The site on flavodoxin poses a problem of mixed chemistry. A binder must recognise a stretch of β-strand with its backbone hydrogen-bonding groups, the aliphatic side chains of that strand and a neighbouring helix, and the charged arginines and glutamate among them. The binder here is a nanobody (VHH) of 122 residues. All structures and binding outcomes described below come from computation, not experiment.

Flavodoxin target: MGKVLVLYHSASGNTATMARLVAEGAGLIPGTEVRLREVDVASPEDVHWCDGLAVGSPTNMGVLSWKMKRFWDEAMFDYWGKVACAFSSSGGWGGGSEIACQSLQMVLMNFGFLVFGVTDYAGKMTTCHYGAVAAREPRDGEVQGSVQAVGAAAGRVGGGRGRRPEGPAPARQAGIGDAAGVTTDYFFG

Starting nanobody: QVQLVETGGGLVQAGGSLRLSCAASGNTFNIIKTGWYRQAPGKQRELVAAISSDGSTKYADSVQGRFTISRDNAKNAVYLQMNSLTPEDTAVYFCNAEVNEGGHPSALNFYWGQGTQVTVSS

The predicted pose of the binder on its target:
Amino acid sequence: MGKVLVLYHSASGNTATMARLVAEGAGLIPGTEVRLREVDVASPEDVHWCDGLAVGSPTNMGVLSWKMKRFWDEAMFDYWGKVACAFSSSGGWGGGSEIACQSLQMVLMNFGFLVFGVTDYAGKMTTCHYGAVAAREPRDGEVQGSVQAVGAAAGRVGGGRGRRPEGPAPARQAGIGDAAGVTTDYFFG
Amino acid sequence: QVQLVETGGGLVQAGGSLRLSCAASGNTFNIIKTGWYRQAPGKQRELVAAISSDGSTKYADSVQGRFTISRDNAKNAVYLQMNSLTPEDTAVYFCNAEVNEGGHPSALNFYWGQGTQVTVSS
């Protein structure tokens, strides 16, 4: 049974609508538990809890939003072995939301997440290889379906990963100050 | 933590009726919305009906007038009465609950049941 966190920042509501669709999609996977958290109310415990993460923000100047970046800049844990994907909304098609998804993925890799994309077309004209994307609010049925498909993938991949070894996320060593969670023992097994 | 268990699915002839039940257990005090979704083979999941904590309801256009959602707070249960069933209603039906974490509107936990199969034969 997988635990999926959908973590988002939204300024105008467009990314919040995407986040709900991602959460609905993850719920298609039997036995999946889902938490939905806006970035200002999320906690490190929420991230520790999950097996799979979907993280999203508006596209701001081609990258993730400053509020979402701050959340990760202030994070002090290593999340090695959890799986993650991204989503973003821009002001229009061609507005950089796939680039914003990639910027989210780069941030996540610094914490040891295994980043994934959806390999198939979500409809006739929509793919989610780098994460779910939309222009403004995702009202079109094919776009909504593609966002839900990313959520379902997060549920499926998160459920298939198996649990990290038990115990809380390792506390950061005082004085290293590394948001990426790098320790001398940080290796792939 | 909320657990949801659906019952009442099965095989029924077209024109018949079924009543689905969803029993919620665990920390049910902060449930703000419950609902039924369905997913037919080859189709996307769709909302069928929802009931909010204030008692307001919403229905998919395809089931309006045929399906009724109701709630029994004493039993922590939500029901879907399905009348005038057609083969197009064949799907797996999922119970869903939205729960506030600590009462904060931007912190929601979503719980789904395992689903119950409804098959409507002609």
């Amino acid at each position: 049974m997988g635990k999926v966190l959908v973590l988002y920042h939204s300024a105008s509501g467009n990314t919040a609508t995407m986040a709900r669709l991602v959460a609905e999609g993850a719920g298609l996977i039997p036995g999946t538990e889902v938490r939905l958290r806006e970035v200002d109310v999320a906690s490190p415990e929420d991230v520790h809890w999950c097996d799979g993460l979907a993280v999203g923000s508006p596209t701001n100047m081609g990258v993730l939003s400053w509020k979402m970046k701050r959340f990760w800049d202030e994070a002090m844990f290593d999340y090695w072995g959890k799986v993650a994907c991204a989503f973003s909304s821009s002001g229009g098609w061609g507005g950089g939301s796939e680039i914003a998804c990639q910027s989210l993925q780069m941030v996540l890799m610094n914490f040891g997440f295994l980043v994934f994309g959806v390999t198939d077309y979500a409809g006739k004209m929509t793919t989610c290889h780098y994460g779910a994307v939309a222009a403004r609010e995702p009202r079109d049925g094919e776009v909504q379906g593609s966002v839900q498909a990313v959520g379902a993938a997060a549920g499926r991949v998160g459920g298939g990963r198996g649990r990290r070894p038990e115990g809380p996320a390792p506390a950061r060593q005082a004085g290293i100050g590394d948001a990426a969670g790098v320790t001398t023992d940080y290796f792939f097994g | 933590q909320v657990q949801l268990v659906e019952t009442g699915g099965g095989l029924v002839q077209a024109g018949g009726s079924l009543r689905l039940s969803c029993a919620a257990s665990g920390n049910t005090f902060n449930i703000i919305k419950t609902g039924w979704y369905r997913q037919a083979p080859g189709k996307q999941r769709e909302l069928v009906a929802a009931i909010s904590s204030d008692g307001s309801t919403k229905y998919a256009d395809s089931v309006q007038g045929r399906f009724t959602i109701s709630r029994d707070n004493a039993k922590n249960a939500v029901y879907l009465q399905m009348n005038s069933l057609t083969p197009e209603d064949t799907a797996v039906y999922f119970c869903n609950a939205e729960v506030n974490e600590g009462g904060h509107p931007s912190a929601l936990n979503f719980y789904w049941g395992q689903g119950t199969q409804v098959t409507v034969s002609s």

Residues are numbered sequentially along each chain, not by an antibody scheme. In the starting model, CDR3 runs alongside the target strand, with backbone hydrogen bonds from binder S106, L108 and F110 to target E38, L36 and V34, respectively. Binder E98 forms a salt bridge with target R20, although binder K33 places a like charge nearby. Framework residues R45 and W112 rest against target L28 and G27. Each variant is compared with its parent, the best design up to that point.

## Variant 1: position 104

Substituting H to F at position 104 makes predicted binding far weaker. In the parent, this CDR3 histidine lies against target V41, whereas the variant cannot be placed on the target with confidence. Phenylalanine might seem a natural partner for valine, but it is larger and lacks the polar nitrogens of histidine. The position may tolerate a bulky nonpolar ring poorly, though no reliable model is available to show why.

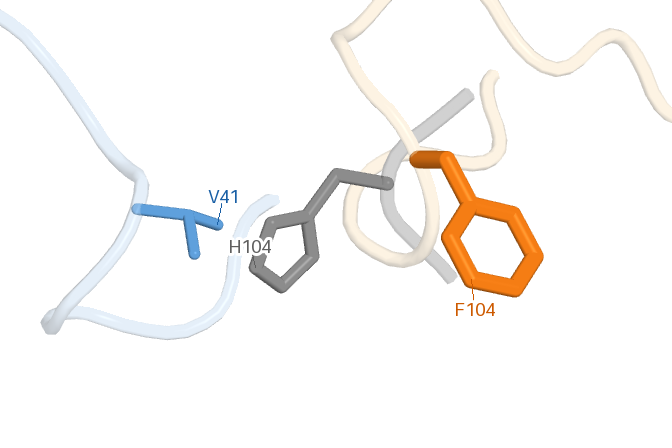
H to F at position 104 is overlaid on the parent's pose near target V41, with the old side chain in gray, the new one in orange and target residues in blue. Each close-up shows one of several predicted models, with close polar atoms joined by dashes; the text counts only contacts that most of the models share.

## Variant 2: positions 101 and 108

With E to D at position 101 and L to Y at position 108, the variant comes out far behind in the prediction. Both positions lie in CDR3: the parent's E101 rests against target R37, while L108 contacts target L36 and hydrogen-bonds through its backbone to L36 and R37. No dependable binding arrangement emerges for the variant. Aspartate has less reach than glutamate and tyrosine needs more room than leucine, so either could be responsible.

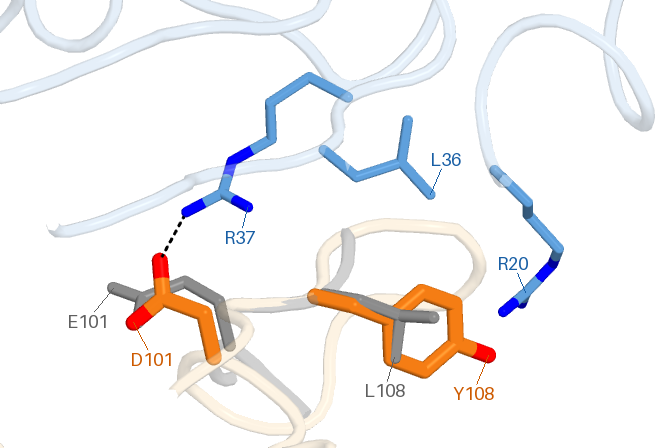
L to Y at position 108 and E to D at position 101, shown with target R20, L36 and R37.

## Variant 3: positions 104 and 107

Combining H to F at position 104 with A to S at position 107 ranks far worse than the parent. Binder H104 and A107 originally touch target V41 and R37, respectively, and the variant's placement is uncertain. Because F104 alone already has this effect, the result says little about adding a hydroxyl at position 107, except that it does not rescue the design.

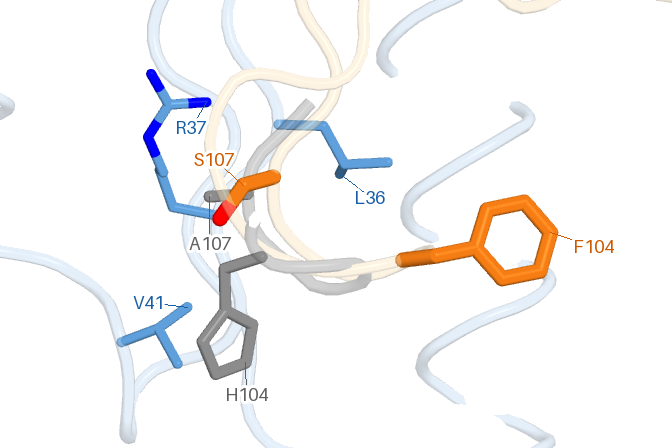
A to S at position 107 and H to F at position 104, shown with target L36, R37 and V41.

## Variant 4: positions 106 and 107

Predicted binding is much weaker after S to N at position 106 and A to P at position 107. In the parent, S106 pairs its backbone with target E38 and A107 sits against target R37; the variant yields no trustworthy complex. Proline restricts backbone geometry and lacks an amide hydrogen, so it could plausibly distort this paired segment, but its effect cannot be separated from that of asparagine.

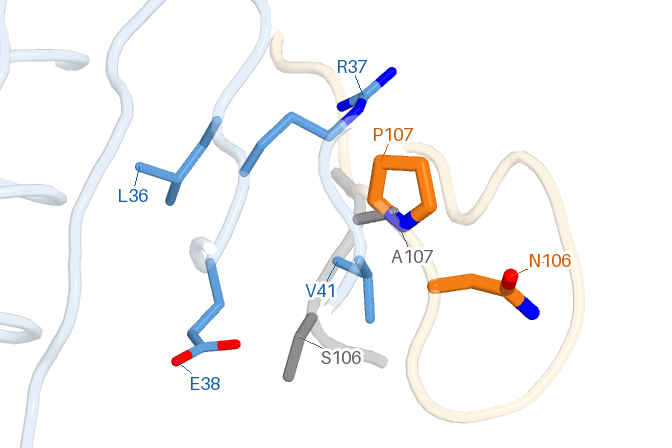
S to N at position 106 and A to P at position 107, overlaid on the parent's pose beside target L36, R37, E38 and V41.

## Variant 5: position 110

The substitution F to D at position 110 ranks far worse. The parent's CDR3 phenylalanine lies against target R20, V34 and L36, and with aspartate the model no longer settles on a convincing pose. Although a carboxylate could in principle pair with R20, it would replace a broad nonpolar surface with a charge beside valine and leucine. The likely lesson is that this patch needs hydrophobic cover.

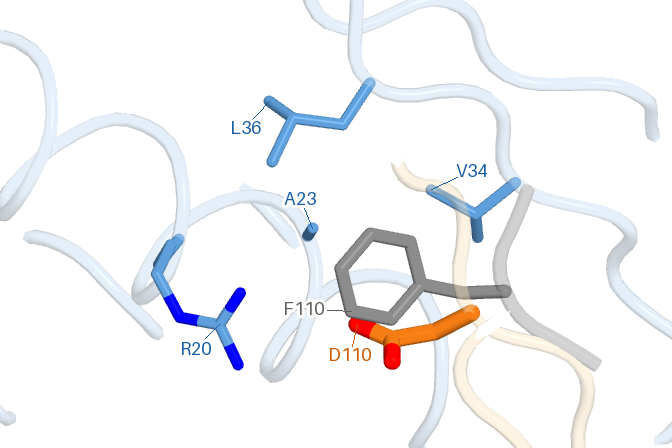
F to D at position 110, overlaid on the parent's pose among target R20, A23, V34 and L36.

## Variant 6: position 108

Changing L to I at position 108 brings the variant out ahead in the prediction, and it becomes the parent. Isoleucine keeps the same side-chain contact with target L36 and the same backbone hydrogen bonds to L36 and R37, so these contacts do not explain the gain. One possibility is that β-branched isoleucine favours the extended conformation needed for strand pairing. In this new parent, binder F110 lies against target A23 and V34.

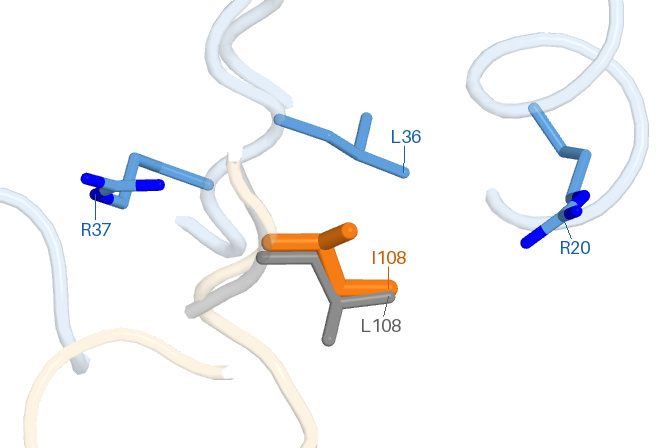
L to I at position 108, shown with target R20, L36 and R37.

## Variant 7: positions 108 and 109

A variant carrying I to L at position 108 and N to S at position 109 falls far behind in the prediction. Leucine retains the contacts of position 108, but the hydrogen bond from binder N109 to target R37 disappears, and the shorter serine only grazes target V34, R35 and R37. Losing that bond probably adds to the cost of undoing the previous improvement, although the serine is not tested alone.

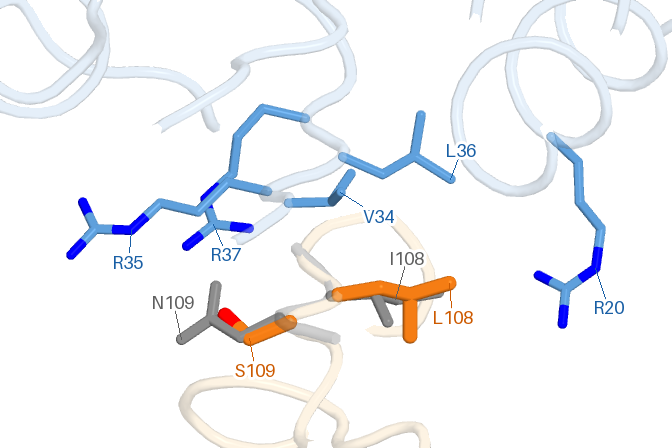
I to L at position 108 and N to S at position 109, shown with target R20, V34, R35, L36 and R37.

## Variant 8: positions 106 and 110

Together, S to W at position 106 and F to L at position 110 give much weaker predicted binding. Binder W106 preserves the interactions with target E38 and also reaches V41. Binder L110 still contacts and hydrogen-bonds to target V34, but no longer reaches A23. Reduced coverage of the helix is a plausible cause, though the bulky tryptophan may carry its own penalty.

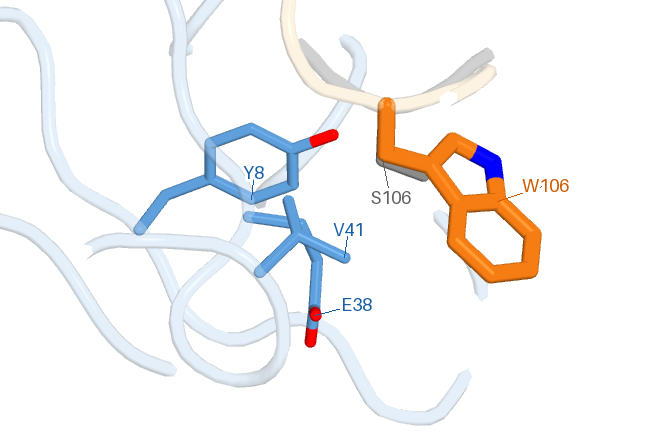
S to W at position 106, shown with target Y8, E38 and V41.

## Variant 9: positions 106 and 110

Predicted binding is stronger with S to K at position 106 and F to W at position 110, and both substitutions are carried forward. Binder W110 keeps the contacts with target A23 and V34 and extends to L36, so its larger ring spans helix and strand. K106 makes the same kinds of contact with target E38 as serine does; its positive charge may suit the glutamate, but no salt bridge appears. The gain belongs to the pair.

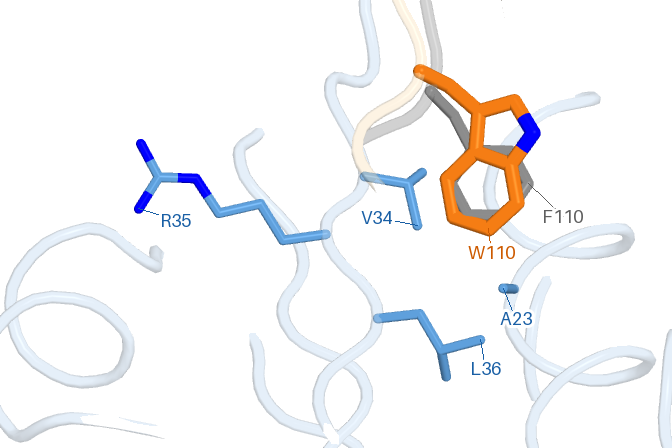
F to W at position 110, shown with target A23, V34, R35 and L36.

## Variant 10: position 101

The variant with E to L at position 101 ranks worse. The parent's glutamate lies against target R37, whereas leucine makes only marginal contact with it. An acidic side chain probably suits the neighbourhood of this arginine better than a nonpolar one, even without a defined salt bridge.

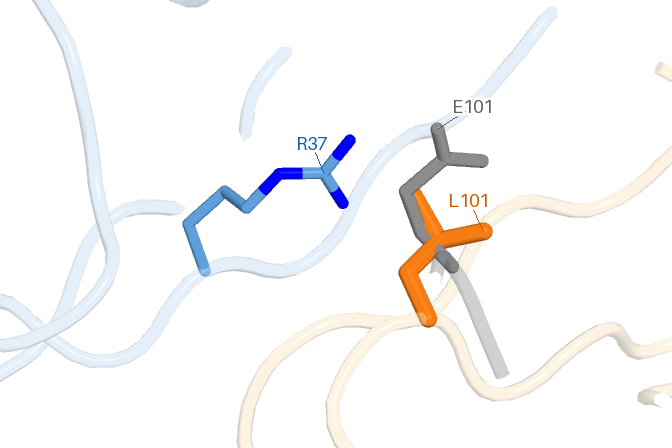
E to L at position 101, shown with target R37.

## Variant 11: position 110

Substituting W to I at position 110 leaves the design far behind in the prediction. Isoleucine maintains the backbone hydrogen bond and contact with target V34 but loses A23 and L36, and binder E101 also loses its contact with target R37. As with L110, only the valine remains covered. Hydrophobicity alone therefore seems insufficient, and the position appears to need the breadth of an aromatic ring.

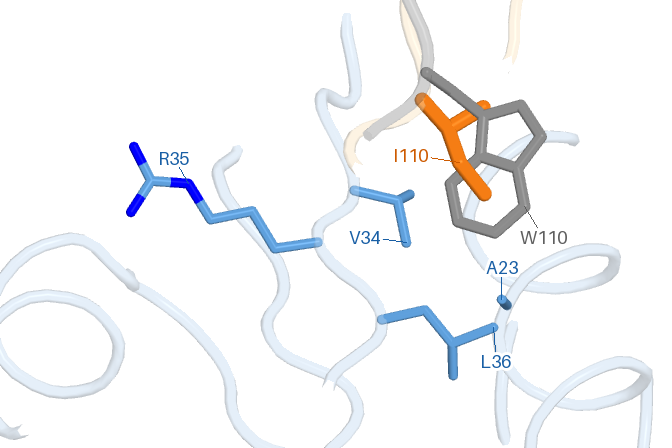
W to I at position 110, shown with target A23, V34, R35 and L36.

## Variant 12: positions 106 and 108

Reverting K to S at position 106 and I to L at position 108 weakens predicted binding. The interactions of these positions with target E38, L36 and R37 persist, so the contacts offer no explanation. The result agrees with the earlier preference for isoleucine, but does not establish whether lysine contributes.

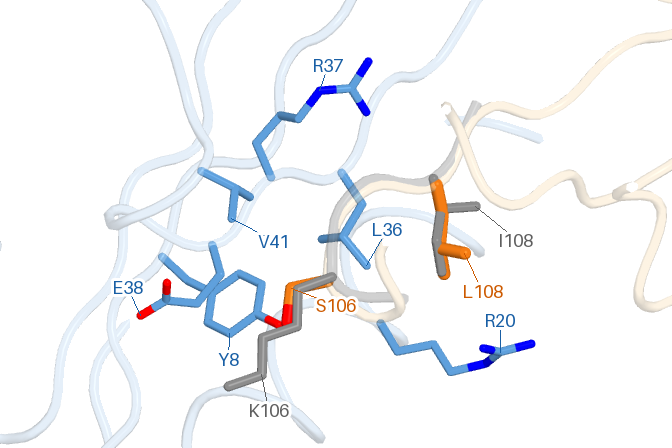
I to L at position 108 and K to S at position 106, shown with target Y8, R20, L36, R37, E38 and V41.

## Variant 13: positions 32 and 104

With I to V at position 32 and H to N at position 104, the variant ranks better and becomes the parent. Position 32, in CDR1, has no persistent target contact before or after. H104 also has none in the outgoing parent, and N104 merely brushes target V41. Elsewhere, binder K106 gains contact with V41 while binder E101 loses contact with target R37. A small adjustment of CDR3 may underlie the gain, but neither substitution can be credited individually.

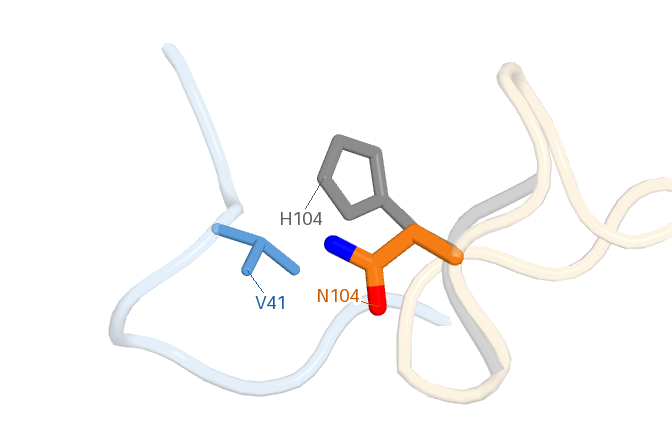
H to N at position 104, shown with target V41.

## Variant 14: positions 108 and 109

The pair I to L at position 108 and N to G at position 109 comes out behind in the prediction. Position 108 keeps its contacts, but glycine loses the hydrogen bond to target R37 and only skims V34. The pose also shifts: binder framework residues Y37 and R45 leave target L28, R45 moves against P30, and binder W110 meets target E24, which now lies near the like charge of binder E98. N109 may help hold the binder in place, although the accompanying reversion again clouds the attribution.

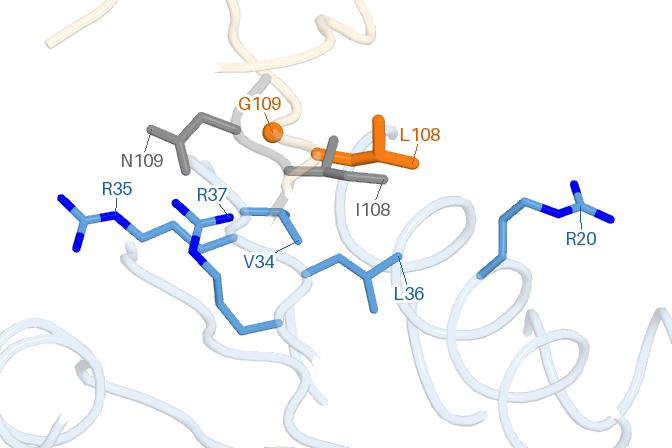
I to L at position 108 and N to G at position 109, shown with target R20, V34, R35, L36 and R37.

## Variant 15: position 110

Predicted binding is weaker after W to Y at position 110. Tyrosine retains target A23 and V34 but does not reach L36. In the framework, binder W112 gains contact with target G27, while R45 loses its backbone hydrogen bond to target L28. The penalty is milder than that for isoleucine in an earlier parent, consistent with a single ring supplying part of the coverage that tryptophan provides.

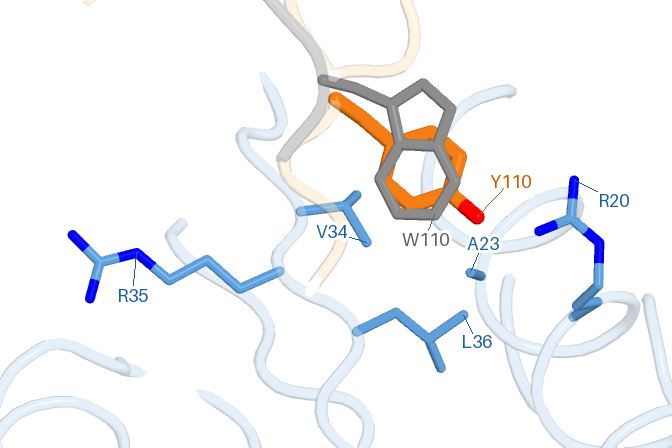
W to Y at position 110, shown with target R20, A23, V34, R35 and L36.

## Variant 16: positions 104 and 107

Introducing N to T at position 104 and A to V at position 107 ranks far worse. The parent's N104 lightly touches target V41 and its A107 rests against target R37, but no reliable pose is found for the variant. Both new residues are β-branched and might crowd the loop or alter its conformation; which one matters is unresolved.

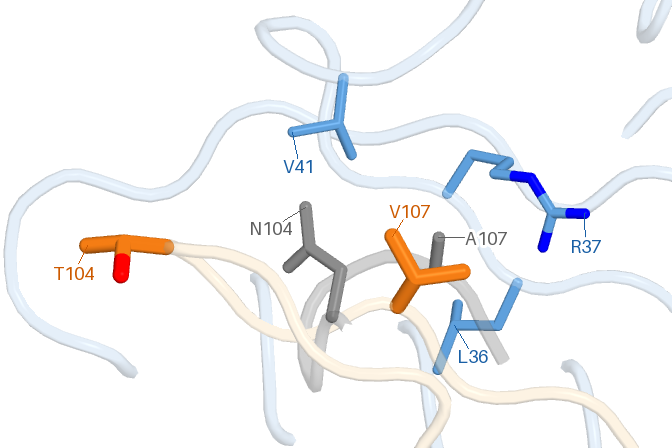
A to V at position 107 and N to T at position 104, shown with target L36, R37 and V41.

## What the target asks of a binder

The best design is variant 13, which ranks far better than the starting nanobody and has a confidently predicted interface. It carries I to V at position 32, H to N at position 104, S to K at position 106, L to I at position 108 and F to W at position 110.

Final nanobody: QVQLVETGGGLVQAGGSLRLSCAASGNTFNIVKTGWYRQAPGKQRELVAAISSDGSTKYADSVQGRFTISRDNAKNAVYLQMNSLTPEDTAVYFCNAEVNEGGNPKAINWYWGQGTQVTVSS

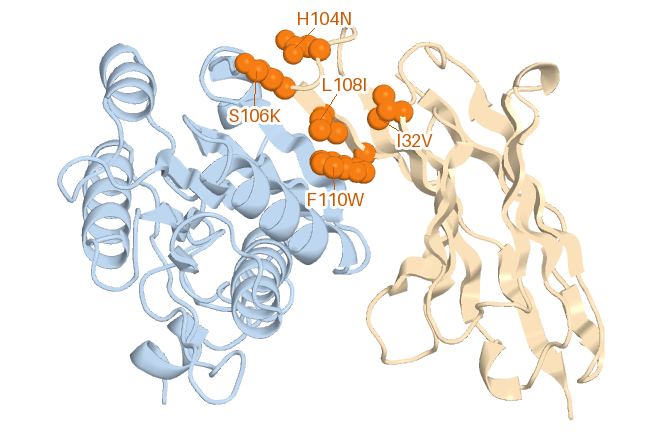
The final complex, with the target in pale blue, the binder in pale orange and the side chains that differ from the start as orange spheres.

The predictions favour a CDR3 that pairs its backbone, at positions 106, 108 and 110, with target E38, L36 and V34. The clearest side-chain preference is for a large aromatic at position 110, where tryptophan covers target A23, V34 and L36. Isoleucine is preferred to leucine at position 108. Less firmly, since they change only alongside other residues, the predictions support lysine at 106, alanine at 107, a small polar asparagine at 104, and asparagine at 109 to hydrogen-bond with target R37. Around this core, the final model has binder E98 paired with target R20, framework Y37 and R45 against target L28, and Q39 against target P30, none of them tested by substitution.

The predictions disfavour aspartate or an aliphatic residue at position 110, phenylalanine at 104 and leucine in place of glutamate at 101. Shortening N109 or replacing A107 also warrants caution, as every variant that does so ranks worse than its parent.